# Mutating a nanobody against the ApaG strand surface

A lone tryptophan sits among the strands that form most of this site on ApaG, the Co2+/Mg2+ efflux protein from Alteromonadaceae. Every structure and binding outcome here is a computed prediction, and none has been measured experimentally.

Target sequence: MQTTSDIVIEVNTQFIGQHTGDNVIRYAFTYHITMTNIGLEPLQLRNRYWLITDGNGDTQEVSGAGVVGEEPVIAPDESFEYRSGAVLDTPVGTMQGHYEFEFKDGTLFKAPINVFSLAVANALN

Starting nanobody: QVQLVESGGGLVQAGDSLTLSCAASGRTLLINIVGWFRQHPGKEREFVASITVIEDKTYYADSVKGRFTISRDDVKNMVYLQMNSLKPEDTAVYYCAAVEQERNPDDPDDFDYWGQGTQVTVSS

Numbering is sequential along each chain, not by an antibody scheme. All mutations are in the nanobody, and each mutant is built on and compared with the incumbent, the best design so far.

## Leu30Ala

Leu30Ala in CDR1 gives a predicted loss and is dropped. Leucine rests against target Ala28 and Val87, while the mutant cannot be placed reliably. A methyl group is probably too small to cover this hydrophobic patch.

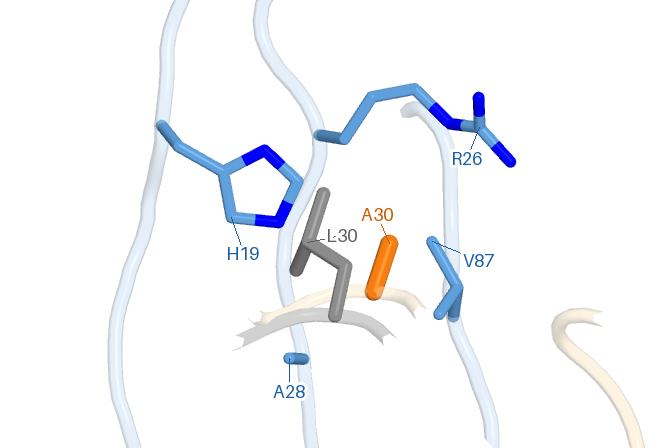
Leu30Ala, with the old side chain gray, the new one orange, and target His19, Arg26, Ala28 and Val87 blue. Only one of the repeated predictions is pictured each time, with dashes for its possible hydrogen bonds; the text goes by what most predictions agree on, which may be fewer bonds.

## Arg103Phe

Arg103Phe in CDR3 also brings a predicted loss. Arginine only grazes target Arg48 and Val62, yet with phenylalanine the binding geometry becomes uncertain. These contacts do not explain the result, and the starting design stays.

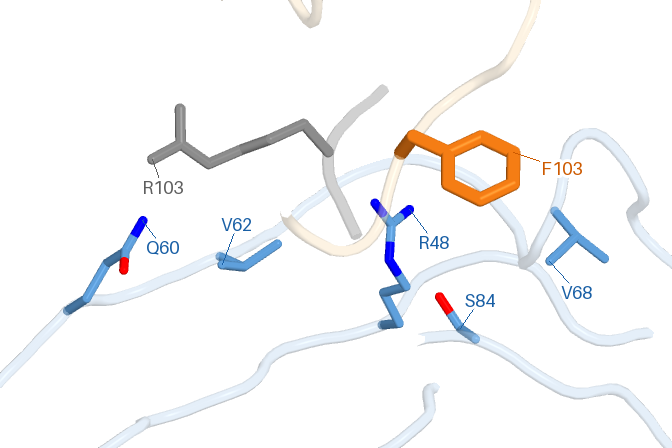
Arg103Phe with target Arg48, Gln60 and Val62.

## Lys57Arg and Tyr59Arg

Together, Lys57Arg and Tyr59Arg in CDR2 yield a predicted gain and become part of the incumbent. Arg57 keeps lysine's salt bridge to target Glu70, adding contact with Val68 and a hydrogen bond to the Glu81 backbone. Arg59 moves tyrosine's hydrogen bond from the target's Val68 backbone to that of Gly69, and packs only against Gly69. Nanobody Glu102 loses touch with target Val68.

Arginine's long reach and multiple donors plausibly suit exposed carbonyls near an acidic residue, though neither mutation is tested alone.

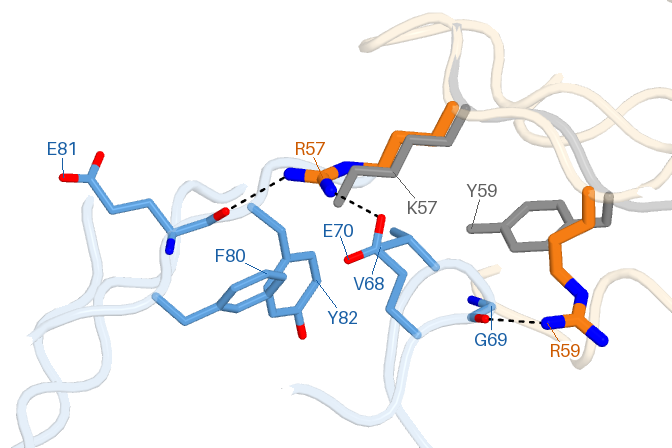
Lys57Arg and Tyr59Arg with target Val68, Gly69, Glu70 and Glu81.

## Leu30Met and Glu55Tyr

Leu30Met with Glu55Tyr produces a large predicted loss, so neither is kept. Leu30 lies against target Arg26, Ala28 and Val87, while Glu55 in CDR2 contacts target Tyr82 and Arg83 and bonds to the latter's backbone. The mutant has no dependable placement, leaving the responsible mutation unknown.

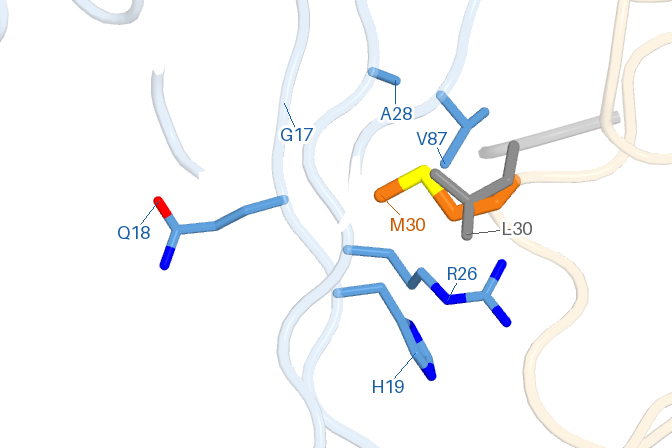
Leu30Met with target Arg26, Ala28 and Val87.

## Leu29Tyr and Gln101Tyr

Leu29Tyr and Gln101Tyr come out as a predicted loss and are discarded. In CDR1, residue 29 moves from target Gly17 and Gln18 to His19 and Arg26. In CDR3, residue 101 trades a hydrogen bond with target Gln60 for packing along Gly85, Ala86 and Val87.

The rings may disturb nearby polar contacts: nanobody Asn32 loses its bond to the target Gly85 backbone, and nanobody Glu100 its salt bridge to target Arg26. A new bridge from nanobody Arg27 to target Asp22 apparently does not compensate.

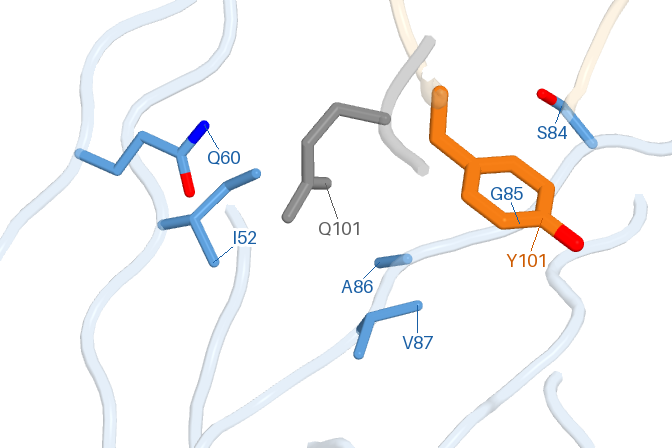
Gln101Tyr with target Gln60, Gly85, Ala86 and Val87.

## Ile54Leu and Glu100Arg

Combining Ile54Leu and Glu100Arg causes a large predicted loss, and the incumbent stands. Leucine in CDR2 retains isoleucine's contacts with target Thr30, Arg83 and Ser84. In CDR3, Arg100 replaces a salt bridge to target Arg26 with two neighboring positive charges. Repulsion is the likelier cause, although the nanobody's Asn32 also loses its bond to target Gly85.

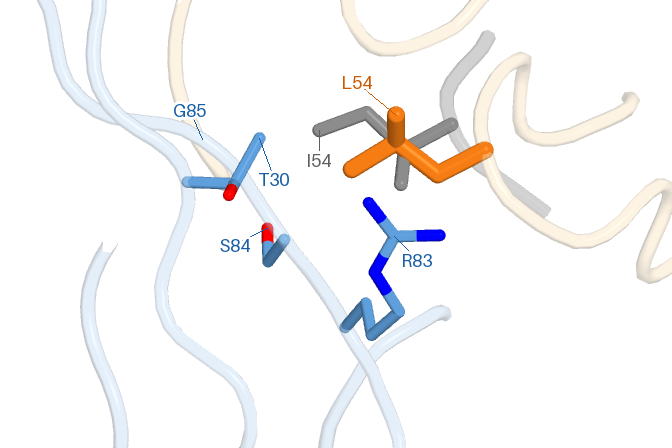
Ile54Leu with target Thr30, Arg83 and Ser84.

## Leu29Ile and Arg103Lys

Leu29Ile plus Arg103Lys leaves the prediction about level and is not adopted. Ile29 keeps target Gly17 but releases Gln18. Lys103 preserves the incumbent's main-chain bond to target Arg48 and leans on Val62, while nanobody Glu102 loses contacts with target Tyr31 and Tyr82. These conservative changes seem tolerated together.

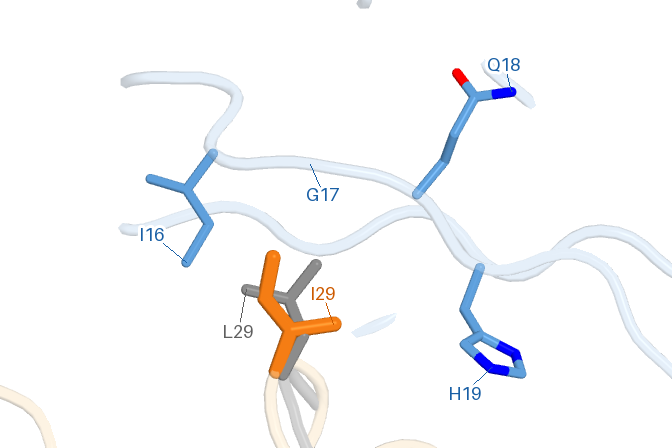
Leu29Ile with target Ile16, Gly17 and Gln18.

## Arg27Gln

Arg27Gln in CDR1 delivers a large predicted gain, making this mutant the incumbent. Arginine lies against target His19 and Arg26, bringing like charges together. Neutral glutamine keeps the His19 contact, so relief of repulsion is the likely explanation.

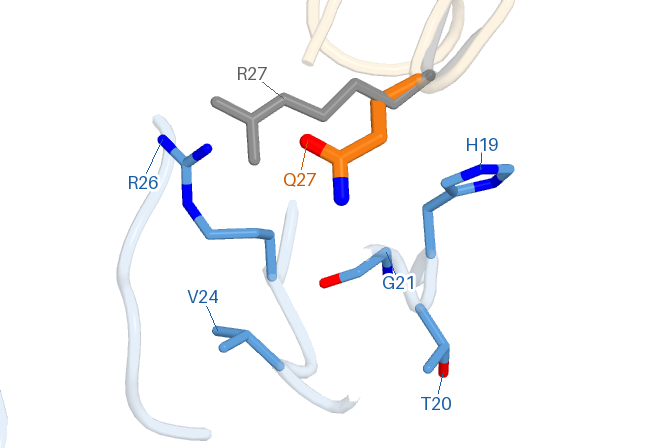
Arg27Gln with target His19 and Arg26.

## Leu30Val and Arg59Ala

With Leu30Val and Arg59Ala, the predicted loss is large and both are dropped. Valine still reaches target Arg26 and Val87 but misses Ala28. Alanine gives up the bond and packing to target Gly69, which nanobody Pro105 also stops touching. Shortening these side chains probably loosens two separate patches.

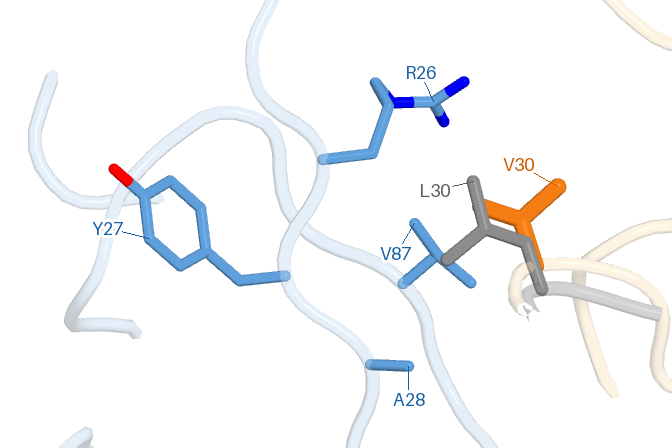
Leu30Val with target Arg26, Ala28 and Val87.

## Leu30Phe and Ile54Phe

Leu30Phe and Ile54Phe bring a predicted gain, and both carry forward. Phe30 keeps leucine's partners and extends to target His19 and Tyr27. Phe54 retains target Thr30 and Ser84, exchanging Arg83 for Ile16 and Gly85. Nanobody Pro105 also picks up target Val68. Flat rings may cover these strands better than branched side chains, but the credit belongs to the pair.

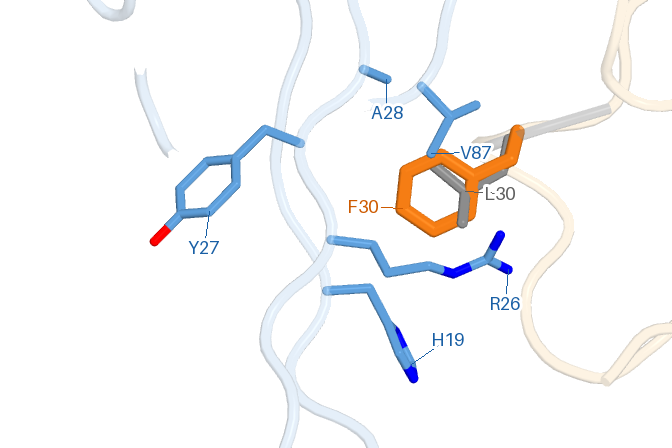
Leu30Phe with target His19, Arg26, Tyr27, Ala28 and Val87.

## Phe54Arg and Gln101Trp

Phe54Arg with Gln101Trp ends in a large predicted loss, leaving the incumbent in place. Arg54 only skims target Ile16 and Thr30. Trp101 abandons target Gln60 and Val62 for Thr30 and the Ser84 to Val87 stretch, partly where Phe54 sits in the incumbent. The nanobody shifts, and its Asn32 loses a bond to target Ser84. The new packing seems a poor substitute for the old arrangement.

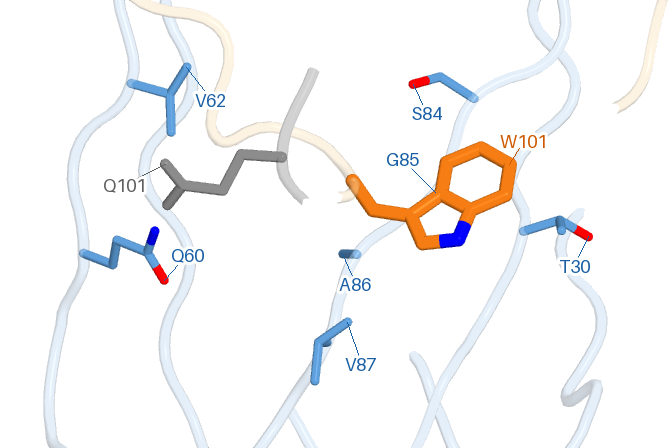
Gln101Trp with target Thr30, Gln60, Ser84 and Val87.

## Phe30Tyr and Arg57Leu

For Phe30Tyr and Arg57Leu, the result is a predicted loss and neither is retained. Tyr30 bonds to the backbone of target His19 and Arg26 but leaves Tyr27. Leu57 still touches target Val68, yet cannot form the Glu70 salt bridge or Glu81 backbone bond. Those missing polar contacts may outweigh tyrosine's additions.

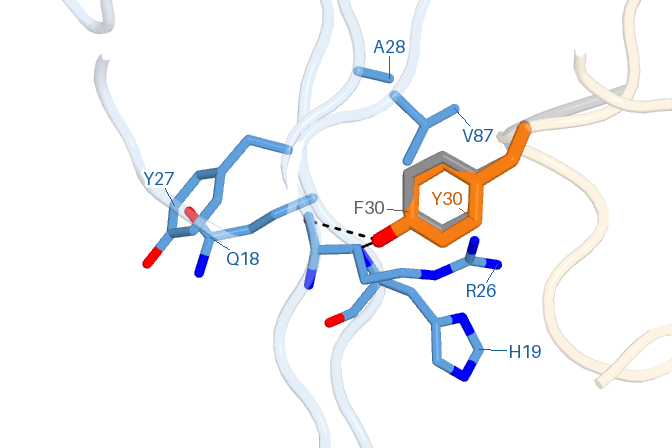
Phe30Tyr with target His19, Arg26 and Tyr27.

## Leu29Phe and Arg103Leu

Leu29Phe and Arg103Leu incur a large predicted loss and are set aside. Local changes are modest: Phe29 loses target Gln18, and residue 103 remains at the fringe of the interface. Neighboring Glu102, however, loses its salt bridge to target Arg48 and its hydrogen bond to Trp50, while gaining contacts with Val68. The damage may therefore be indirect.

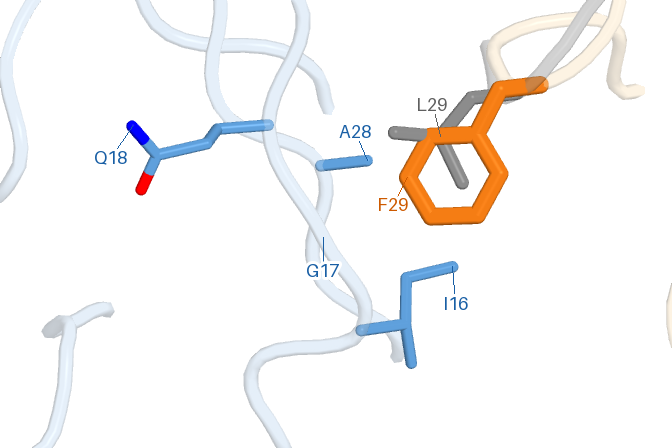
Leu29Phe with target Ile16, Gly17, Gln18 and Ala28.

## Glu55Gln

Glu55Gln makes essentially no predicted difference, so glutamate stays. Glutamine keeps the packing against target Tyr82 and Arg83 and the Arg83 backbone bond, adding a hydrogen bond to Glu81. The negative charge appears dispensable here.

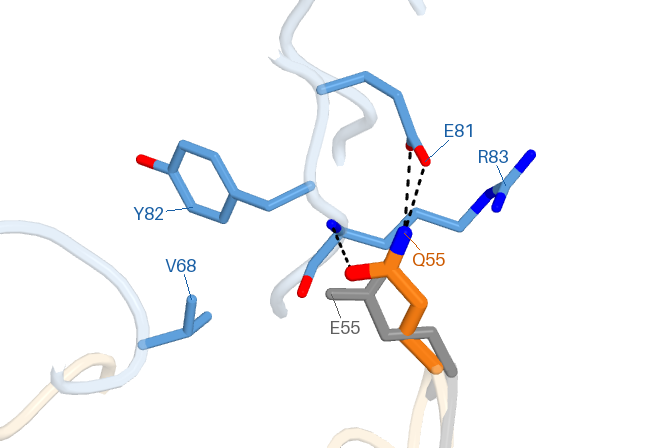
Glu55Gln with target Glu81, Tyr82 and Arg83.

## Arg57Phe and Pro105Ala

Pairing Arg57Phe with Pro105Ala leads to a large predicted loss, and the incumbent holds. Phe57 lies against target Val68, Glu70 and Phe80 without arginine's salt bridge or hydrogen bond. In CDR3, Ala105 loses proline's contact with target Val68 and Gly69, and nanobody Arg59 no longer bonds to Gly69. Both mutations plausibly weaken the hold on the same target loop.

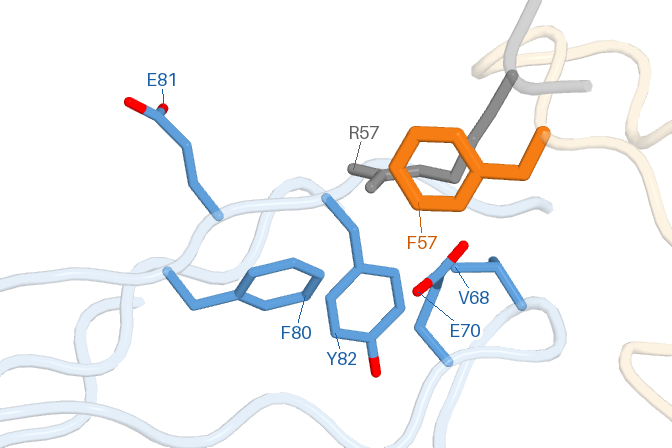
Arg57Phe with target Val68, Glu70 and Phe80.

## Arg59Asn

Arg59Asn is predicted to be roughly neutral and is not carried forward. Asparagine still rests on target Gly69, while its hydrogen bond moves from the Gly69 backbone to that of Val68. A smaller polar side chain seems sufficient.

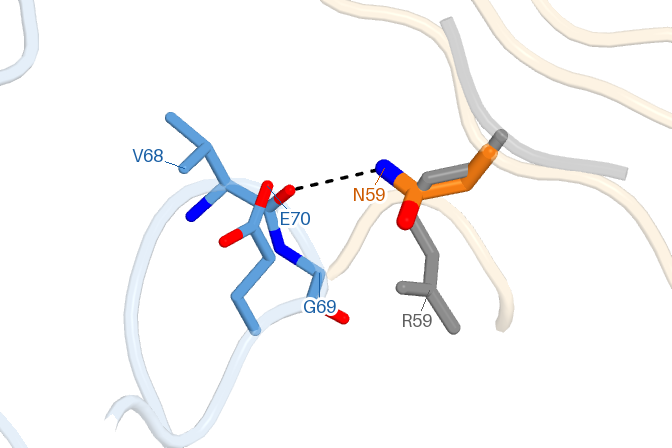
Arg59Asn with target Val68, Gly69 and Glu70.

## The resulting nanobody

The best design carries Arg27Gln, Leu30Phe, Ile54Phe, Lys57Arg and Tyr59Arg. It shows a large predicted gain over the start, with a confidently modelled interface.

Final sequence: QVQLVESGGGLVQAGDSLTLSCAASGQTLFINIVGWFRQHPGKEREFVASITVFEDRTRYADSVKGRFTISRDDVKNMVYLQMNSLKPEDTAVYYCAAVEQERNPDDPDDFDYWGQGTQVTVSS

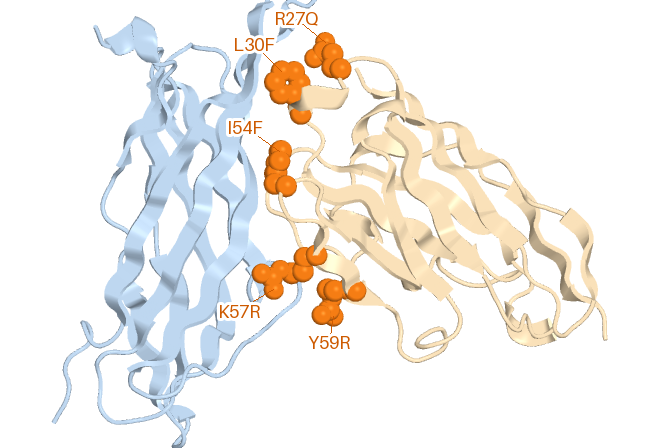
The final complex, with the target pale blue, the nanobody pale orange and side chains that differ from the start as orange spheres.

## What ApaG wants from a binder

Around target Arg26, the predictions favor neutral glutamine at nanobody position 27 and an acid at 100. Across the strands, they favor phenylalanines at 30 and 54, supported as a pair. At the target's Val68 to Glu70 loop, they favor arginine at 57, a hydrogen-bonding arginine or asparagine at 59, and possibly proline at 105. Position 55 accepts an acid or its amide.

Nanobody Glu102 engages target Tyr31, Arg48, Trp50 and Tyr82, and nanobody Asn32 bonds to target Ser84 and Gly85. Both look worth preserving, though neither is mutated directly.

The predictions disfavor positive charge beside target Arg26, small side chains at nanobody position 30 and hydrophobic replacements at 103. On evidence from double mutants alone, they also disfavor nonpolar residues at 57 and bulky aromatics at 101.